# A nanobody on the strands of a head-tail adaptor protein

The nanobody in this run covered a patch of β-strands and neighbouring loops on a head-tail adaptor protein. The surface mixed aromatic and aliphatic side chains with polar and charged ones, and ran out to the target's C-terminal tail. All structures and effects on binding described here came from computation, and none was measured in an experiment.

Target sequence: MYSPQTFFLQEVKGQKPDGLGGLIDDWGLFKEVSGYIDLVTGTDETTKQNAFVEESTHILIIPEFIEGITDNMRVVDQTNRYYDITYSDNPVGIKHHNEIYLKFEGVLSGEE

Starting nanobody: EVQLVESGGGLVQAGGSLRLSCVASGITVSETALAWYRQPPGNERDWVATISLIGINYADSVKGRFTVSRDNAKNTLYLQMNSLEPEDTATYYCWDFYNRIWGQGTLVTVSS

Here is the predicted structure of the unmutated complex.
């Protein structure tokens, strides 16, 4: 198993000025997680008939179970790439990990 | 308010070393995720290294040459750069993933 990487789960905390008289979403940290990201391989006839999986570009595997992850959140990696969450598999019971399907959306511009 | 101030940049010969500092205020360096980025002249900002609550990660281009660390008593993030190459010439910035704030940058020039 290769080394995990750091990811930042973010959620909208409110609104902030955009500097032009309007408002934009104020994304803030929900949780810092250690995990493994990979491209969606796209083909598994028994498990891949979910429409959310079909629109996904990546999957994030978090080896520890994190409660409260919702599809209103986003994931940011250490290079400031951000991903929308298309599906968060949070199975009831004995699972000890999360499987989060992602759609790559872009790179955060940083400042401002 | 959160503020990050970089220092320690300068002119150095290839093969040399420098240590950069990023002094933080308005946050505690041990309670956030901080990174170094660099922007070579005429290019985009590139990720260099991250130190967070759960680990430390480096870009492949700097592994084994650069070391990131924190001094909690001084509320300061450091980047120790060894075996410098002309390709390391850039403005170096620190970044706070939680507050999404950049520092002003410090210029490193590595002459051949």
């Amino acid at each position: 198993m290769y080394s995990p990487q750091t990811f930042f789960l973010q959620e909208v905390k409110g609104q902030k000025p955009d500097g032009l008289g309007g408002l934009i979403d104020d994304w803030g940290l929900f949780k810092e997680v250690s995990g493994y990201i990979d491209l969606v391989t796209g083909t598994d006839e028994t498990t891949k008939q979910n429409a959310f999986v079909e629109e996904s570009t990546h999957i994030l595997i978090i080896p520890e179970f994190i409660e409260g992850i919702t599809d209103n959140m986003r994931v940011v990696d250490q290079t400031n790439r951000y991903y929308d969450i298309t599906y968060s598999d949070n199975p009831v019971g004995i699972k000890h990990h999360n499987e989060i399907y992602l759609k790559f959306e872009g790179v955060l511009s940083g400042e401002e | 308010e959160v503020q990050l101030v970089e220092s320690g940049g300068g002119l150095v010969q290839a093969g040399g070393s420098l240590r950069l500092s990023c002094v933080a205020s308005g946050i505690t360096v041990s309670e956030t995720a901080l990174a170094w980025y660099r922007q070579p002249p005429g290019n985009e900002r590139d990720w260099v290294a991250t130190i967070s609550l759960i680990g430390i990660n480096y870009a492949d281009s700097v592994k084994g040459r650069f070391t990131v660390s924190r001094d909690n008593a001084k509320n300061t993030l450091y980047l120790q750069m060894n075996s410098l190459e002309p390709e390391d010439t850039a403005t170096y910035y620190c970044w706070d993933f939680y507050n999404r704030i950049w520092g002003q940058g410090t210029l490193v020039t590595v002459s051949s």

Residues are numbered sequentially along each chain, not by an antibody scheme. In the starting model, the nanobody's CDR2 lay along the target's strand from E32 to S34, CDR1 and CDR3 met at the target's F8, and framework residues reached the target's Q78 and tail. Each mutation was made in the nanobody, on the best design so far.

## 1. A33D

A33, in CDR1, rested against the target's F8. Binding after A33D was predicted to be much weaker. The mutant could not be placed on the target with confidence. An aspartate here would probably have to shed water beside an aromatic ring, with the target's acidic E32 nearby.

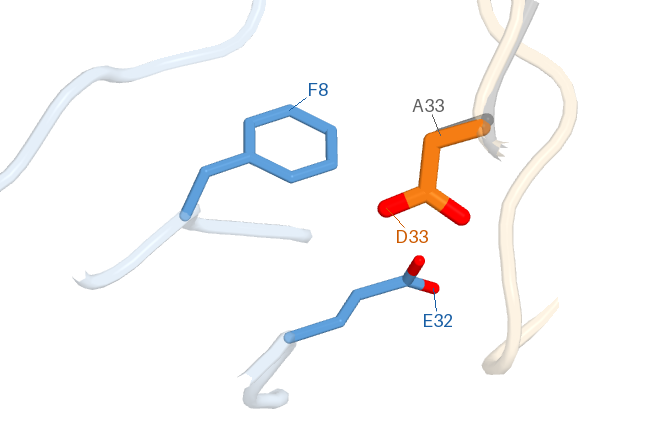
A33D, laid onto the earlier pose beside the target's F8 and E32, with the old side chain gray, the new one orange and target residues blue. Throughout, dashed lines are the polar contacts of just the one model drawn; a bond that most other predictions lack is treated as absent in the text.

## 2. L53W

L53, in CDR2, hydrogen-bonded through its backbone to the target's E32. Putting tryptophan there was expected to weaken binding. No reliable pose emerged. Tryptophan retains the backbone groups, so the trouble may have been a bulky ring keeping CDR2 from settling against the strand.

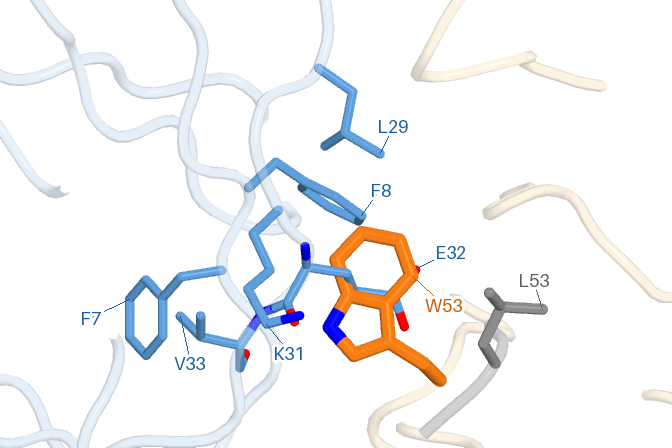
L53W, laid onto the earlier pose among the target's F8, L29, K31, E32 and V33.

## 3. L53E

This mutant put an acid at the same position, whose backbone bonded to the target's E32. Its predicted affinity sank far below that of the best design so far. The model found no convincing placement, and repulsion between the new glutamate and E32 was a plausible cause.

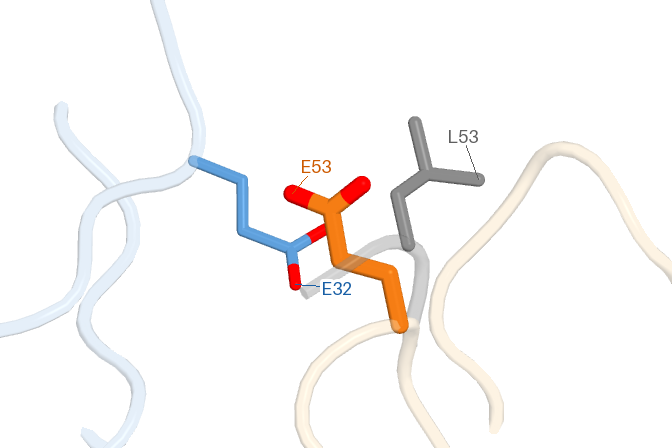
L53E with the target's E32.

## 4. S52Y

The small S52 of CDR2 made a hydrogen bond to the target's E32. Computed binding after S52Y was much weaker, and the docking became uncertain. Tyrosine also has a hydroxyl, but carries it at the end of a large ring, probably too far out to stand in for serine's.

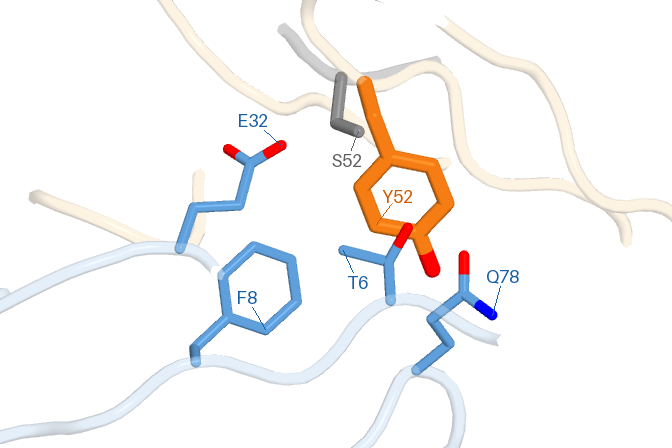
S52Y, laid onto the earlier pose near the target's T6, F8, E32 and Q78.

## 5. Y98H

Y98, in CDR3, packed against the target's F8 and L29 and hydrogen-bonded to its E32. Introducing histidine was expected to loosen binding greatly. No dependable complex was obtained. The shorter, more polar ring was probably unable to cover the hydrophobic pair and reach E32 at once.

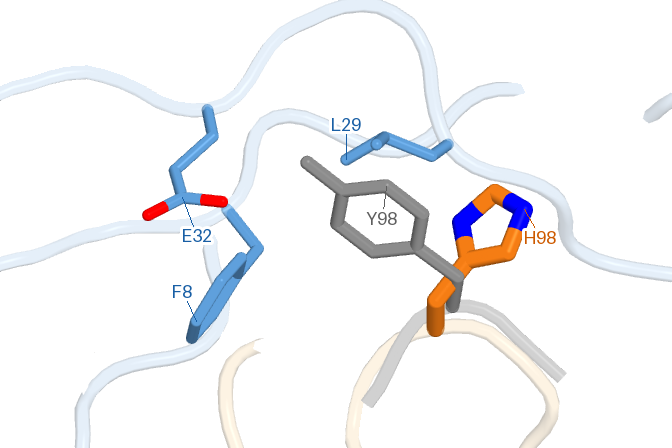
Y98H with the target's F8, L29 and E32.

## 6. S52I

Here isoleucine replaced the serine that bonded to the target's E32. The mutant's modelled affinity fell far below that of the best design so far, with no trustworthy pose. Taken with S52Y, this suggested that the position needed a small polar side chain, although added bulk and the lost hydrogen bond could not be told apart.

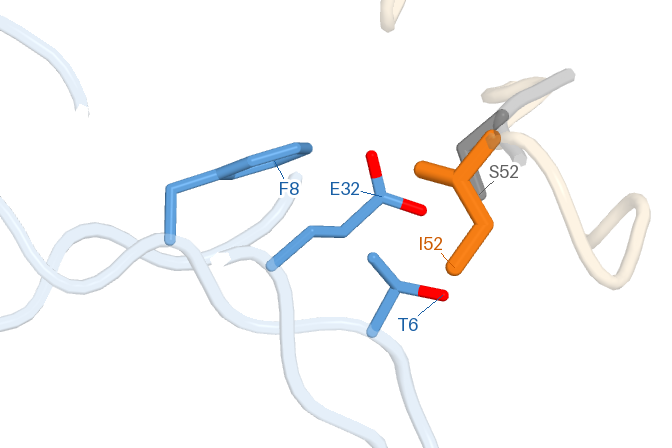
S52I, laid onto the earlier pose near the target's T6, F8 and E32.

## 7. R100Y

R100, in CDR3, sat close to the target's K16 and R74, both positively charged like itself. Binding after R100Y was predicted to be stronger, and the mutation was carried forward.

The tyrosine hydrogen-bonded to the target's Q10 and R74, packed against Q10, W27 and L108, and made a backbone-to-backbone hydrogen bond with E111. The framework also gripped more of the tail: the nanobody's R45 formed a salt bridge with E112, and its W102 bonded to the backbone of S109 and E111. The gain probably came from removing a repulsion and fitting a neutral ring into a partly hydrophobic site.

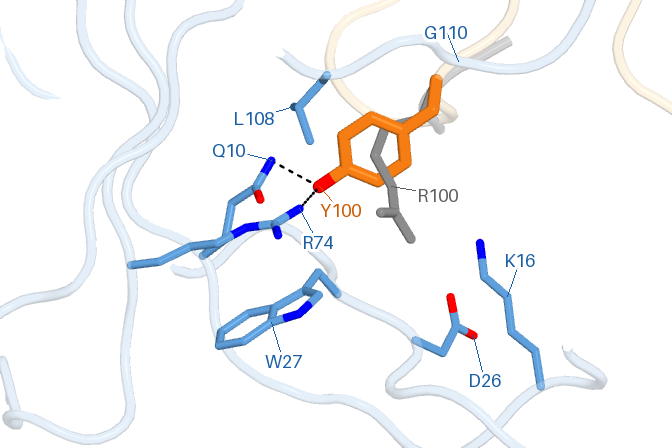
R100Y among the target's Q10, K16, W27, R74 and L108.

## 8. I54L

I54, in CDR2, packed against the target's T6, E32, V33 and S34, and its backbone bonded to E32. Exchanging it for leucine was expected to weaken binding.

Leucine kept the packing along E32 to S34 but no longer reached T6. Farther away, the nanobody's Y37 lost a hydrogen bond to the target's N80, and its W102 came off G110. Isoleucine branches closer to the backbone, a shape that seemed better suited to spanning the two strands.

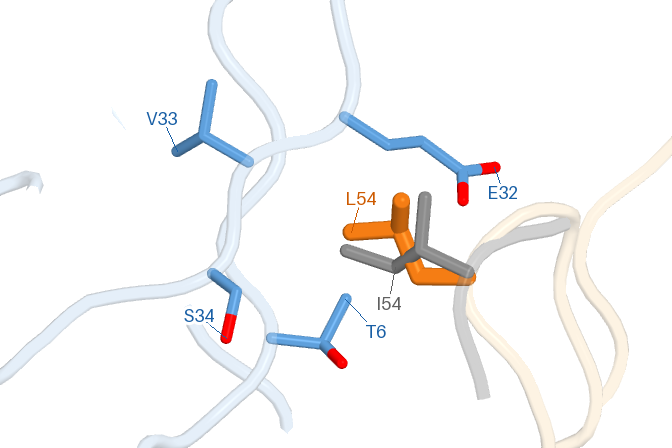
I54L with the target's T6, E32, V33 and S34.

## 9. Y100W

The nanobody's Y100 bonded to the target's Q10, R74 and E111 and lay against W27 and L108. With tryptophan in its place, predicted affinity dropped far below that of the best design so far. The binding mode was no longer well defined. Aromatic character was evidently not enough, perhaps because the indole was too wide and lacked the hydroxyl.

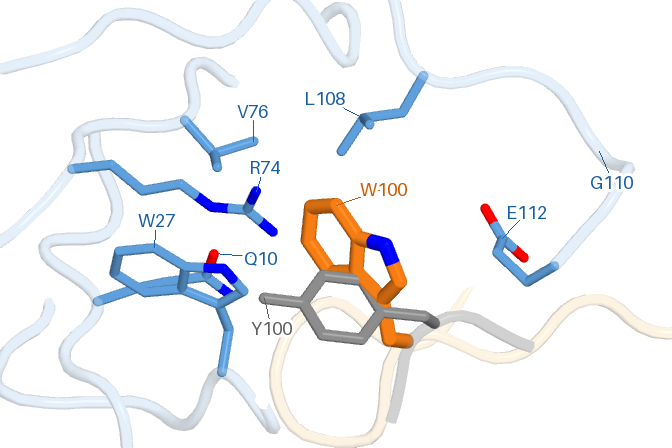
Y100W among the target's Q10, W27, R74 and L108.

## 10. Y98F

The nanobody's Y98 now packed against the target's F8, L29 and E32, and still hydrogen-bonded to E32. Modelled binding after Y98F was much weaker, and no pose could be trusted. Since the mutation removed only the hydroxyl, it pointed to the bond with E32 as an important anchor.

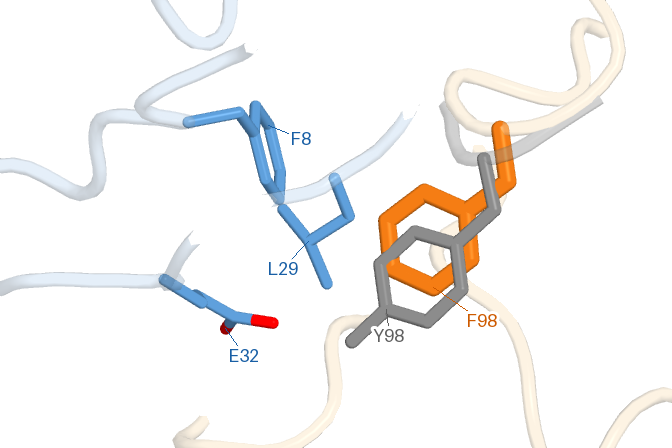
Y98F with the target's F8, L29 and E32.

## 11. Y98R

Arginine was next tried in place of the same tyrosine, which joined the target's F8 and L29 to its E32. This was expected to make binding far weaker. The model again failed to settle on a complex. Arginine could in principle pair with E32, but it was probably a poor substitute for a rigid ring on the hydrophobic pair. All three replacements suggested that ring and hydroxyl were needed together.

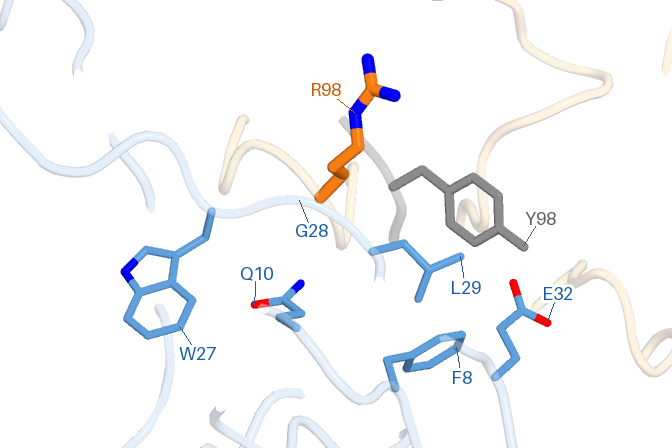
Y98R near the target's F8, W27, L29 and E32.

## 12. L53P

The nanobody's L53 both packed against the target's E32 and bonded to it through the backbone. The proline mutant's computed affinity lay far below that of the best design so far, and its placement was unreliable. Proline lacks a backbone NH and restricts the chain's geometry, and either feature could have broken the bond to E32.

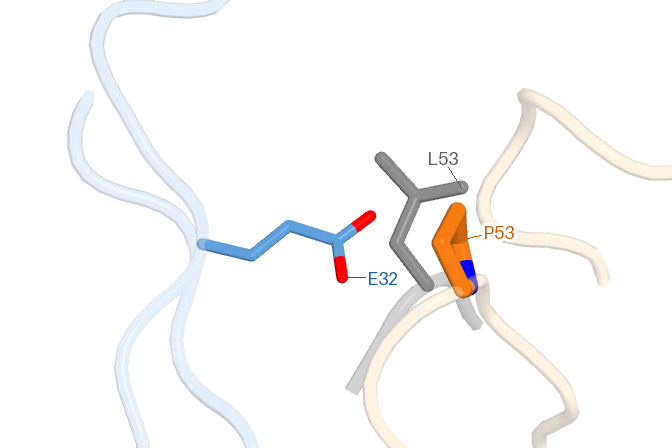
L53P, laid onto the earlier pose beside the target's E32.

## 13. T50I

T50, in CDR2, packed against the target's Q78 and hydrogen-bonded to it. Binding after T50I was predicted to be stronger, and this mutant became the best design so far.

Isoleucine gave up the hydrogen bond but packed against the target's T6 and F8 as well as Q78. The nanobody's N57 bonded to Q78 and let go of T6, its F97 gained contact with V76, and its Y37 traded a hydrogen bond to N80 for packing. A slightly larger, nonpolar side chain probably filled the space beside F8 better, while N57 supplied Q78 with a polar partner.

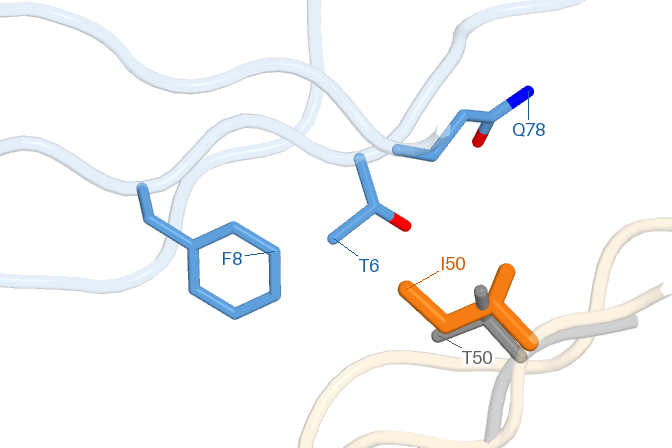
T50I with the target's T6, F8 and Q78.

## 14. L53N

Asparagine replaced the CDR2 leucine that packed and backbone-bonded against the target's E32. This was expected to make little difference to binding, and leucine was retained.

The asparagine only grazed E32, so the contacts did not explain the tolerance. Set beside tryptophan, glutamate and proline, it suggested that a neutral, moderately sized residue with an ordinary backbone was sufficient.

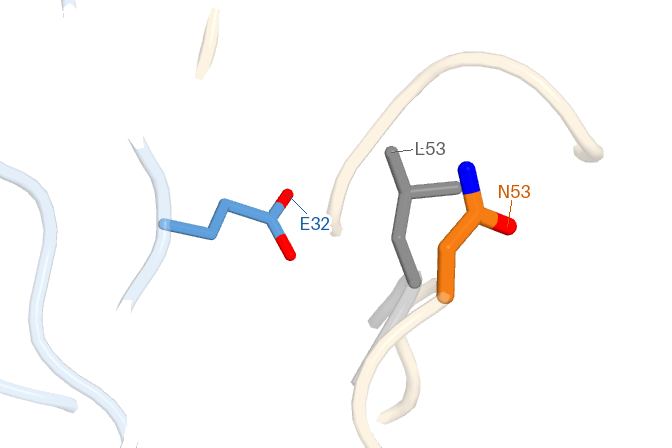
L53N with the target's E32.

## 15. F97Y

F97, in CDR3, packed against the target's F8, V76 and Q78. The F97Y mutant's predicted affinity rose above that of the best design so far, and the mutation was kept.

The ring stayed on F8 and Q78, lost touch with V76, and gained a hydrogen bond to the backbone of Q78. The nanobody's Y37 switched from packing on the target's N80 to hydrogen-bonding with it and with the backbone of T79. The added hydroxyl probably helped to fasten this loop at little cost in packing.

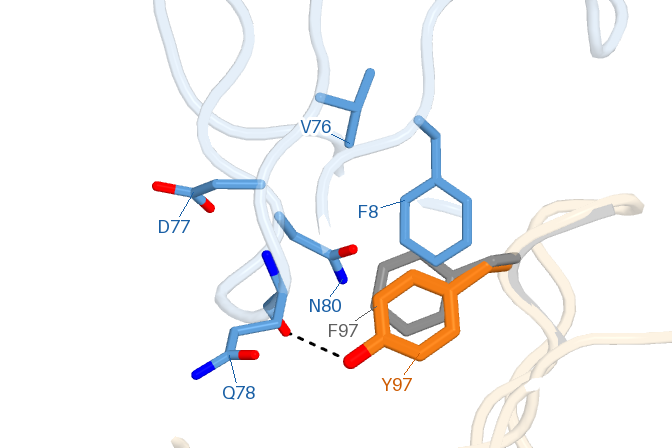
F97Y among the target's F8, V76, Q78 and N80.

## 16. I50F

The nanobody's I50 sat against the target's T6, F8 and Q78. Computed binding after I50F was much weaker, and no credible pose was found. The space that took isoleucine seemed too confined for a phenyl ring.

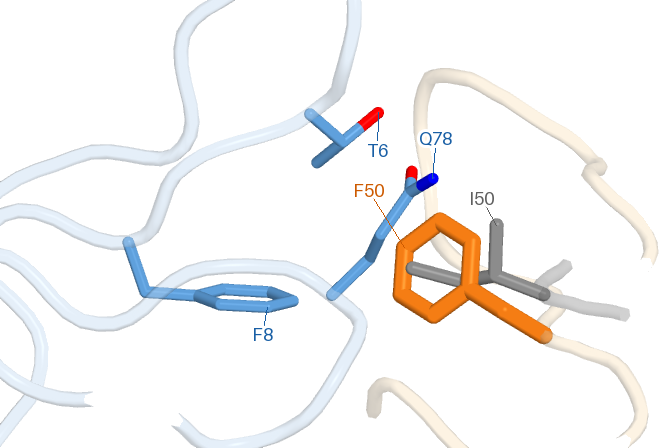
I50F with the target's T6, F8 and Q78.

## The resulting design

The best design overall carried T50I/F97Y/R100Y. It was predicted to bind far better than the starting nanobody, although its modelled interface was only moderately confident.

Final nanobody: EVQLVESGGGLVQAGGSLRLSCVASGITVSETALAWYRQPPGNERDWVAIISLIGINYADSVKGRFTVSRDNAKNTLYLQMNSLEPEDTATYYCWDYYNYIWGQGTLVTVSS

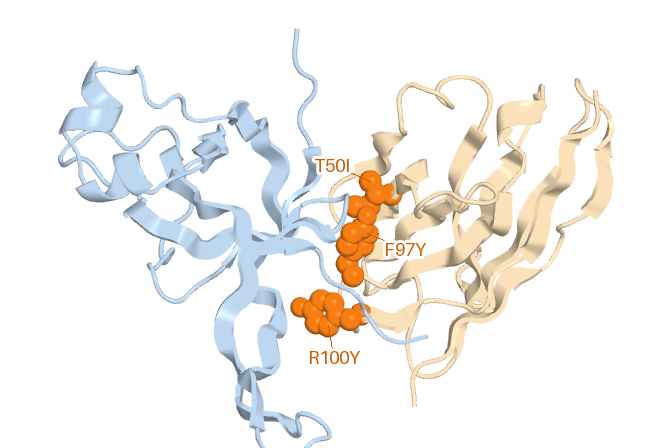
The final complex, with the target pale blue, the nanobody pale orange and the side chains that differ from the start as orange spheres.

## What this target wants from a binder

The predictions favored close, mostly nonpolar packing around the target's F8, provided by the nanobody's A33, I50, Y97 and Y98. Size mattered, with isoleucine preferred at position 50 over both threonine and phenylalanine.

At the target's E32, they favored neutral hydrogen-bond partners: a small serine at nanobody position 52, the backbone at 53 and 54, and the hydroxyl of Y98. Isoleucine suited position 54 better than leucine, while position 53 accepted leucine or asparagine.

Tyrosine was also favored at 97, bonding to the backbone of the target's Q78, and at 100, bonding to Q10 and packing on L108. The framework's Y37 and W47 held the Q78 region, and R45 and W102 held the tail, though none of these was tested by mutation.

The predictions argued against acids near the target's F8 and E32, and against positive charge facing its K16 and R74. On the nanobody, they also disfavored proline at 53, larger rings at 50, 52, 53 and 100, and every replacement tried for Y98.